# Editing a nanobody against AiiA_2

The target was the AiiA_2 protein: MTWEVFALRYGERSGRTRADSFIFDDDHAAPHDIDYFMWLLRRGDETILVDTGYDDAEAARRGRPILLPPQNALAPFGLTPEGIDTLICTHLHYDHAGGLHLFPNARIHLQAAEMAYATGPCMCHDTLRMPFTADHVCEAVRRLYSGQVVFHDGDAQIADGVTVHRIGGHSRGLQAVRVRTEAGWLVLASDATHFYENYLAEKPFPIVADVAEMLDGFGKLRRLASRPELIVPGHDPLVRRLFPRVEGTAEAWRLDRGPTGDLPDHR

The starting nanobody, numbered sequentially along its chain, was: EVKLVESGGGLVQPGGSLRLSCAASGSIFTMYLMGWYRQTPGKQRDLVADISRSGTTTYGDSVKGRFTISRDNTKNTVYLQMNSLKPEDTAVYYCYGMLSITRSYWGQGTQVTVSS

Here is the predicted structure of the unmutated complex.
């Protein structure tokens, strides 16, 4: 039995340009909006949440309003934050780990390399630290001491048909999630590729720990997915145009049947 | 209509070599990606190798060092040189081409059999 996969949009930012999304881009002043997602996997009664967004405190701190709080994002699926037993954290940046405390009963699957990175000497550099918030990293540490963190080293199986894979690049322990779906193996890339254009044009996102590892990561994503169309980027508004919206929701899209095969022909 | 046509499959002894080719017709635009996937009965298609239009290559772990992918952008054609073939390389090999994020194409498949 295959998994259903949903993208849950909880935030957005406009007022960005291509310079914020691509290193070495010639059209750097052109507008380039970003979306914020988390993902829900479902198979019968089994559910797995991927990432947690950020909370109200972080939204206020950064001036980034939350469009959809987690309880409202999960409610159409008959779920509450307290009812989430399994959580995959792709990495510890604010927009992925900023809601960990909202899921008090979850076992958290995290790369050991990400915890080491977020608590290590690289955080002495403002450039590498800026996408983290200390309170979120501290929450992950508290959850470790509560026995709720499962560390992985590279590749691991989370459930039948759900695996995680360290990609690195964006952050040292960034992991992608590989899910067996009706359409084949779907890869939730998270910030291994923020946009389709990052991996298709081979232009890394500027928030990056290791450019070479990010570039090599694009190839790893292609090895993991059944086909390149099943690589889902972490922040691309195009996801909302390529996948069907979940009926009865404002901010959920269904990924498990693959993208629509048709866009209008270019003229 | 975009169409991918494979050639070069067949039967070969272990340690032998084959060269696959795949030509795309019906498109005036160079494909973003071209490559090869393979499938054994009862399993999903797996990436063998692909190559971007700038020449960046990606190989599956089991073929790295033995297979070489190349492309001719002016002919929209991709090639796979397969050396040191093993029985576990036996599969149907499918050509793949991506013209855009939602416009991708598969060939009919060509059988490669490495006799044990």

Every structure and binding effect described here was predicted by computation, and none was measured at the bench.

## 1. L33I

We begin in the binder's CDR1, where Leu33 lay against the target's Arg222 and Pro228. In the prediction, L33I seemed to make little difference, so the starting design remained our template, the best design so far. Isoleucine kept Pro228 but lost Arg222, while the binder's Met98 picked up the target's Leu200 and some CDR2 packing fell away. These small trades may have cancelled out.

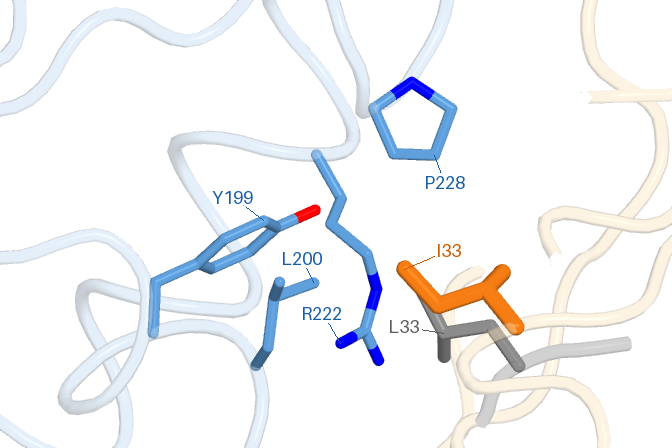
L33I near the target's Arg222 and Pro228, with the old side chain gray, the new one orange and target residues blue. Dashes in these pictures mark polar contacts in a single prediction; the text goes by what most predictions agree on, which may be fewer bonds.

## 2. L33D + D50Y + Y96N + S104Y

Besides Leu33, this step changed Asp50 in CDR2, which formed a salt bridge with the target's Arg222, and Tyr96 and Ser104 in CDR3. Both of those hydrogen-bonded to the target's Glu229, and Tyr96 also rested on its Pro228.

Relative to the template, the edits made a far poorer predicted binder. No reliable binding arrangement emerged. Losing both the charge pair and hydrophobic packing could explain that, but we cannot single out one edit.

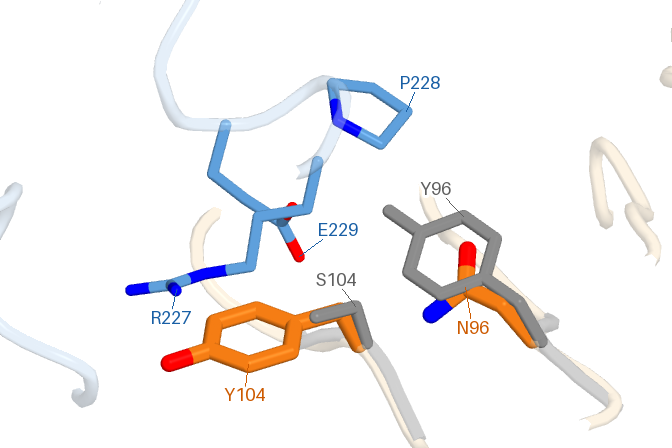
S104Y and Y96N, laid onto the earlier design's pose, beside the target's Arg227, Pro228 and Glu229.

## 3. D50Q + T58V + I101Y + S104K

Asp50 and Ser104 changed again, now with two others. The binder's Thr58, in CDR2, had touched the target's Gly219 and Arg223 and hydrogen-bonded to Arg222. Ile101, in CDR3, had sat among the target's Tyr196, Leu200, Leu242 and Leu263.

The computed verdict against the template was much worse, and the model could not place the binder with confidence. Glutamine lacks aspartate's charge and valine lacks threonine's hydroxyl, so Arg222 may have lost its polar partners, though the larger CDR3 side chains could also be responsible.

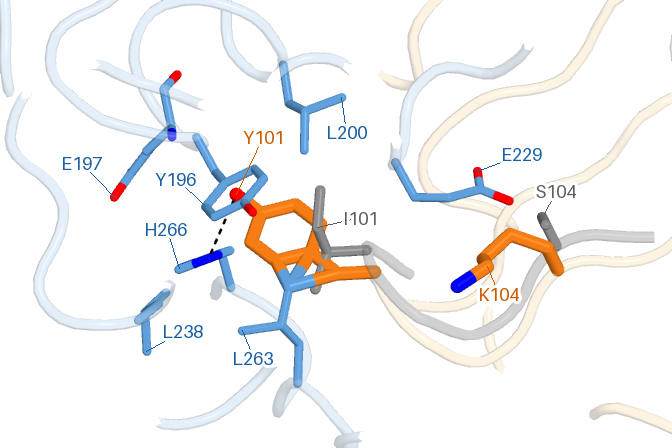
I101Y and S104K, with target residues including Tyr196, Leu200, Glu229 and Leu263.

## 4. S52T

Ser52, in the binder's CDR2, hydrogen-bonded to the target's Glu202, as did its neighbours Ser54 and Thr56. For S52T, the model expected binding to rise, and this became the template.

Threonine kept the hydrogen bond and also packed against Glu202, while the binder's Thr56 gave up its own packing there. The added methyl group probably gave a snugger fit without sacrificing the hydroxyl.

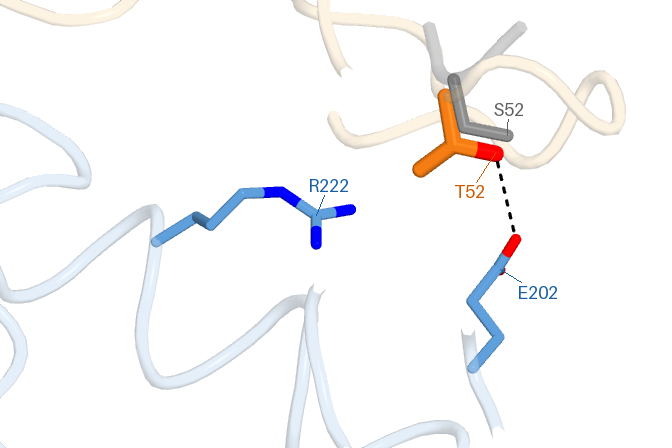
S52T beside the target's Glu202 and Arg222.

## 5. T52K

Now stay at that position, where Thr52 both bonded to and leaned on the target's Glu202. With T52K in place, the modelled binder appeared to fall far short of the template.

Lysine did form a salt bridge with Glu202, and it reached the backbone of the target's Tyr199. But the binder shifted. Although it made fresh contacts with Arg222, its Tyr32, Leu33 and Leu47 came off the target's Leu200, Arg222 and Arg223, respectively. The long side chain likely gained its charge pair at the expense of the surrounding fit.

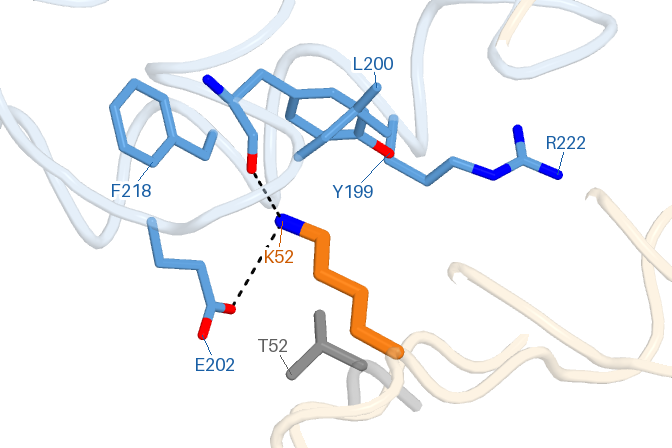
T52K with the target's Tyr199, Leu200, Glu202 and Arg222.

## 6. D50L + Y96M + S100M + S104R

Here the binder's Asp50 had paired with the target's Arg222, Tyr96 and Ser104 had bonded to Glu229, and Ser100 in CDR3 had only grazed Asp265. The combined change seemed to hurt predicted binding badly, leaving no dependable pose.

Leucine and methionine cannot replace the salt bridge and hydroxyl bond at positions 50 and 96. That is a plausible cause, although the edits' separate effects were hidden.

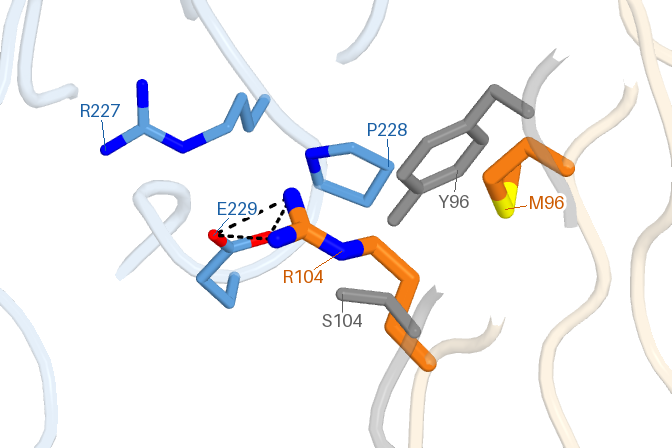
S104R and Y96M near the target's Arg227, Pro228 and Glu229.

## 7. I101M

In this template, the binder's Ile101 nestled against Tyr196 and Leu242, both on target helices. Relative to the template, I101M made a poorer predicted binder, so isoleucine stayed.

Methionine kept Tyr196 and reached Leu200 and Leu263, but let go of Leu242. Both side chains are hydrophobic, so shape may have mattered: a flexible chain pays more to settle into place than a compact, branched one.

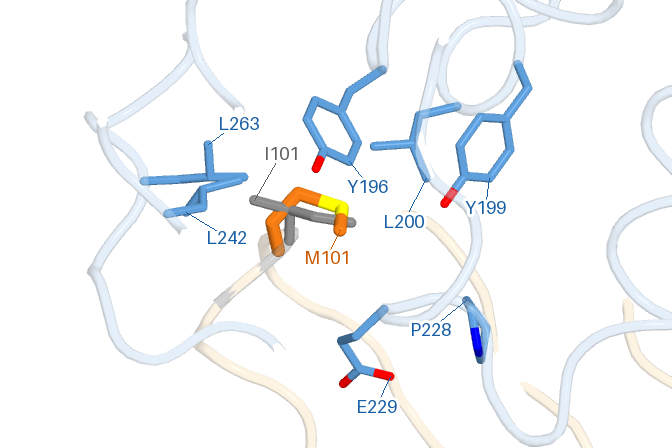
I101M among target residues including Tyr196, Leu200, Leu242 and Leu263.

## 8. S54V + Y59F + S100G + S104T

The binder's Ser54 and Ser104 had hydrogen-bonded to the target's Glu202 and Glu229, respectively, while Tyr59 and Ser100 merely brushed Arg223 and Asp265. The prediction came back far below the template, with no trustworthy placement of the binder.

Valine could not bond to Glu202, glycine may have loosened CDR3, and threonine may have crowded position 104. Any of these could have contributed.

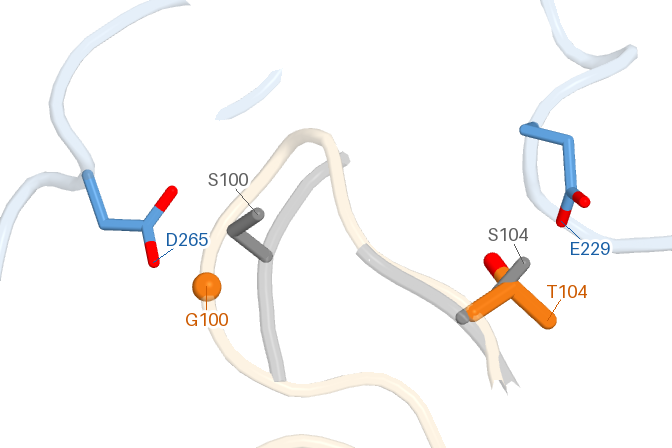
S100G and S104T, laid onto the earlier design's pose, near the target's Glu229 and Asp265.

## 9. T58N

The binder's Thr58 lay against a target helix, touching Gly219 and Arg223 and hydrogen-bonding to Arg222. For T58N, the model expected stronger binding, and the edit joined S52T in the template.

Asparagine preserved the packing and traded the Arg222 bond for bonds to Arg223 and the backbone of Gly219. An amide can both donate and accept hydrogen bonds, which probably suited an arginine lying beside backbone left exposed by glycine.

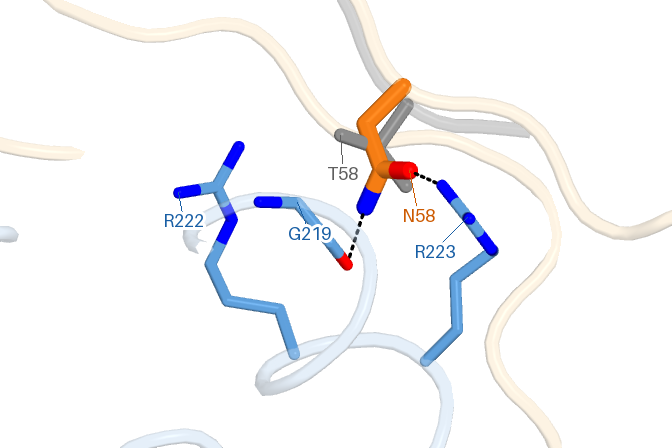
T58N beside the target's Gly219, Arg222 and Arg223.

## 10. S104R

This step changed only the binder's Ser104, whose hydroxyl bonded to the target's Glu229. With S104R in place, the binder appeared to do far worse than the template in the prediction.

Arginine packed against Glu229 and formed a salt bridge with it, but the binder's Met98 lost its contact with that same glutamate. Again, complementary charge was not enough, perhaps because the bulky side chain disturbed its neighbours.

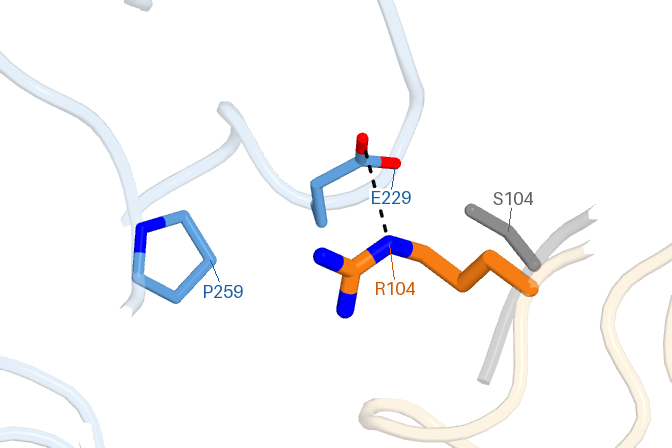
S104R near the target's Glu229 and Pro259.

## 11. S104Q

What about a neutral amide in place of the serine that bonded to the target's Glu229? The S104Q change seemed to weaken predicted binding severely.

The binder adopted a different pose, with Gln104 only skimming the target's Arg18 and Glu197. Since charged and neutral replacements both fared badly, length looked like the shared problem, and serine was retained.

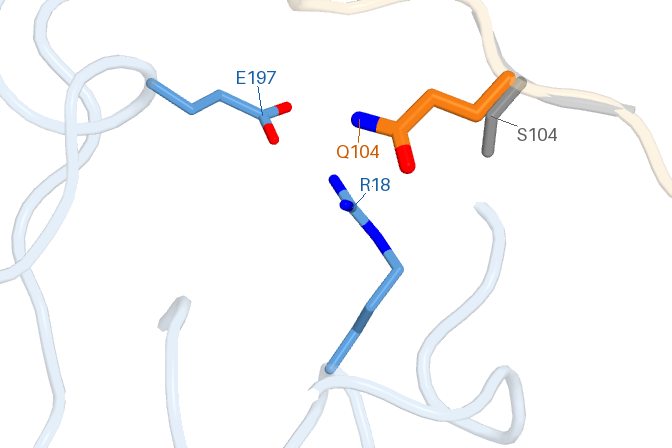
S104Q, with the old binder laid onto the new pose, near the target's Arg18 and Glu197.

## 12. F29S + T30G + L33I + M98L

Phe29 and Thr30, in the binder's CDR1, had no lasting contact with the target. Leu33 touched the target's Arg222 and Pro228, and Met98 in CDR3 touched Leu200 and Glu229. Relative to the template, these edits made a better predicted binder, and all were carried forward.

Ser29 and Gly30 stayed clear of the target, Ile33 held on to Arg222 and Pro228, and Leu98 kept only Glu229. The binder's Ile101 also gained the target's Pro259. The loops may have settled more favorably, but the contacts do not clearly explain the gain. L33I alone had been about neutral on the starting design, and the other edits were not isolated.

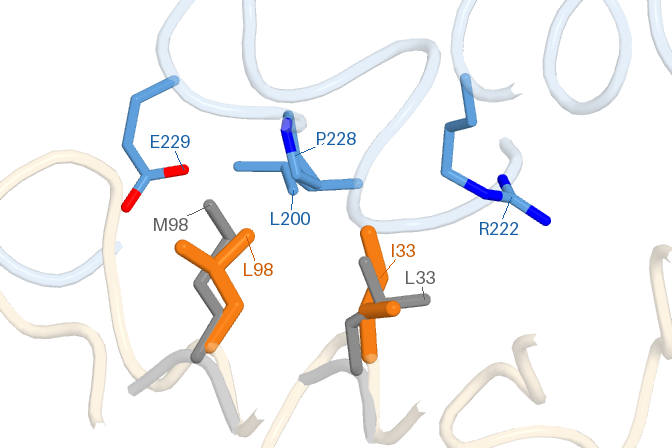
L33I and M98L with the target's Leu200, Arg222, Pro228 and Glu229.

## 13. T102Y

Thr102, in the binder's CDR3, rested on a target loop at Gly261 and Asp262. For T102Y, the computed result was worse than the template.

Tyrosine left that loop for the target's Leu242, and the binder's neighbouring Ile101 lost Leu200 and Pro259. The large ring probably intruded on the hydrophobic patch that Ile101 had been using.

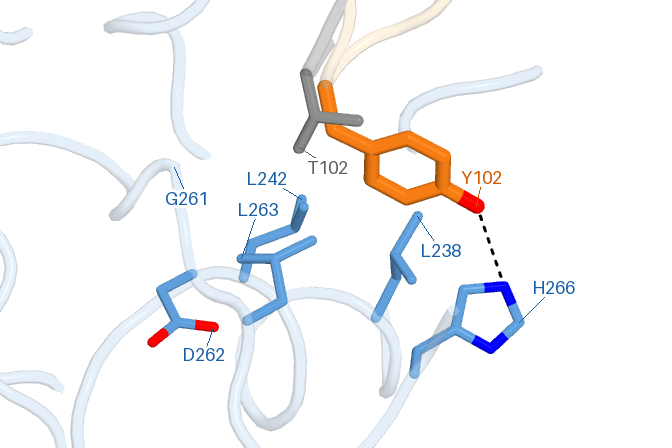
T102Y with target residues including Leu242, Gly261 and Asp262.

## 14. D50R

The binder's Asp50 packed against the target's Arg222 and formed a salt bridge with it. For D50R, the model expected binding to fall sharply, and it found no convincing pose.

The edit removed a charge pair and brought a long, positive side chain toward the target's Arg222 and Arg223. Repulsion and crowding were both likely. Every variant so far that replaced Asp50 had fared badly, but this one showed that a change there could be enough by itself.

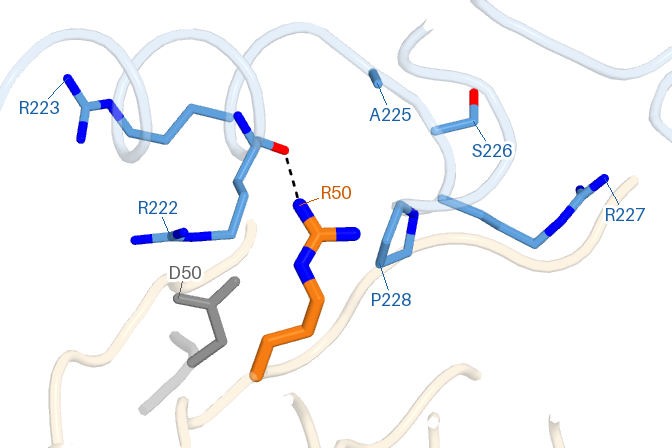
D50R beside target residues including Arg222, Arg223 and Arg227.

## 15. G30T + I33L + T52S + N58T

This step restored the starting residues at these positions. In the template, Gly30 made no steady contact, Ile33 touched the target's Arg222 and Pro228, Thr52 engaged Glu202, and Asn58 bonded to Gly219 and Arg223.

With these edits in place, the modelled binder appeared to underperform the template. Ser52 kept its hydrogen bond but not its packing, and Thr58 bonded to Arg222 in place of Gly219 and Arg223. CDR3 also lost touch with the target's Pro259 and Gly261. The drop agreed with steps 4 and 9, though it could not be divided among the edits.

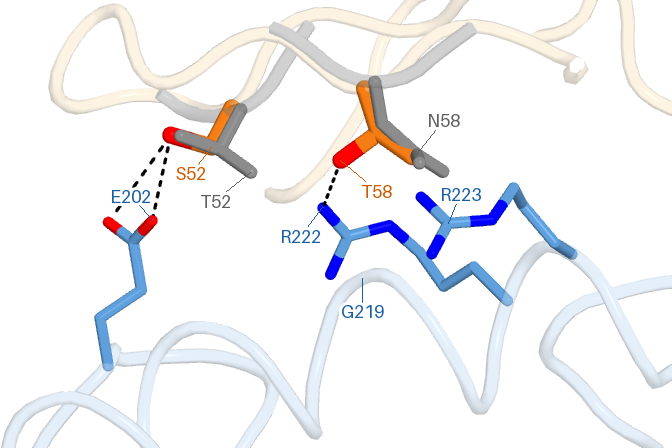
N58T and T52S with the target's Glu202, Gly219, Arg222 and Arg223.

## 16. I33T + D50R + S54M + S104A

The binder's Ile33 and Asp50 both met the target's Arg222, with Ile33 also on Pro228, while Ser54 and Ser104 bonded to Glu202 and Glu229. The change seemed to do great harm to predicted binding, and the binder's position became uncertain.

D50R alone had already had that effect, so we learned little about the other edits, even though methionine and alanine each removed a bonding hydroxyl.

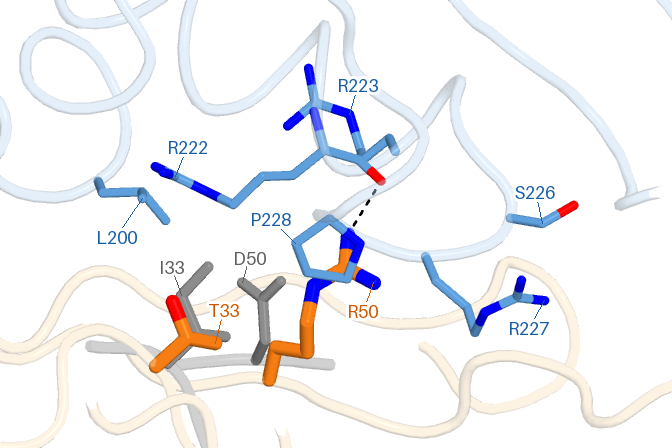
D50R and I33T near target residues including Arg222, Arg223 and Pro228.

## 17. Y96W

The binder's Tyr96 lay against the target's Pro228 and Glu229 and hydrogen-bonded to the latter. Relative to the template, Y96W made a much poorer predicted binder and was dropped.

Tryptophan kept only Pro228. The binder's Ile33, Leu98 and Ile101 also lost the target's Pro228, Glu229 and Pro259, respectively. Being aromatic was apparently insufficient: the larger ring lacked tyrosine's hydroxyl and probably pushed nearby contacts apart.

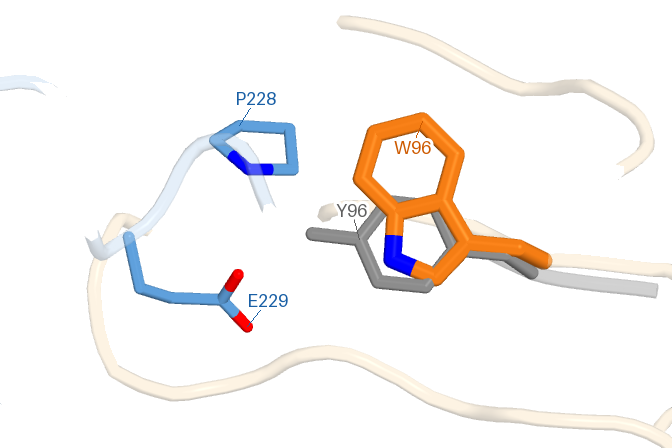
Y96W beside the target's Pro228 and Glu229.

## What the predictions favored

The best design came from step 12 and carried F29S + T30G + L33I + S52T + T58N + M98L. It was predicted to bind far better than the starting nanobody, with a confidently modelled interface.

Its sequence was: EVKLVESGGGLVQPGGSLRLSCAASGSISGMYIMGWYRQTPGKQRDLVADITRSGTTNYGDSVKGRFTISRDNTKNTVYLQMNSLKPEDTAVYYCYGLLSITRSYWGQGTQVTVSS

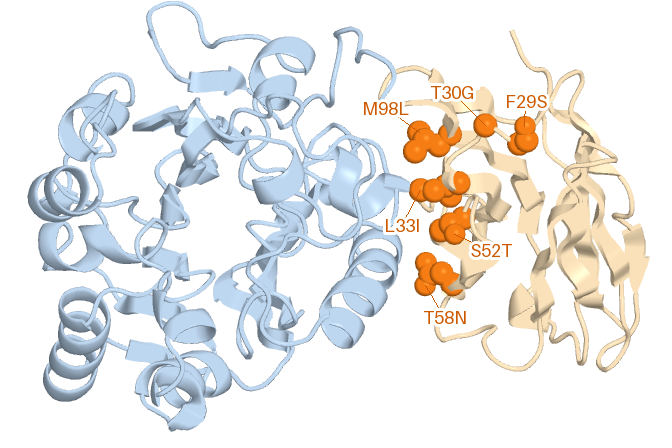
The whole final complex, with the target pale blue, the binder pale orange and side chains that differ from the start as orange spheres.

So what did this target want from a binder? In CDR2, the predictions favored aspartate at 50 facing the target's Arg222, and asparagine at 58 bridging Gly219 and Arg223. The target's Glu202 was met by short hydroxyl side chains at binder positions 52, 54 and 56, with threonine preferred at 52.

Around the target's Pro228 and Glu229, they favored tyrosine at binder position 96 and little serine at 104, with leucine or isoleucine at 33. They preferred branched isoleucine at 101 against the target's Tyr196, Leu200 and Leu242, and a modest threonine beside it at 102. Ser29, Gly30 and Leu98 earned support only as part of a group.

The predictions argued against reversing the charge at binder position 50, lengthening the side chain at 52 or 104, and putting larger rings at 96 or 102. Even a new salt bridge came with weaker predicted binding when the neighbouring fit was disturbed.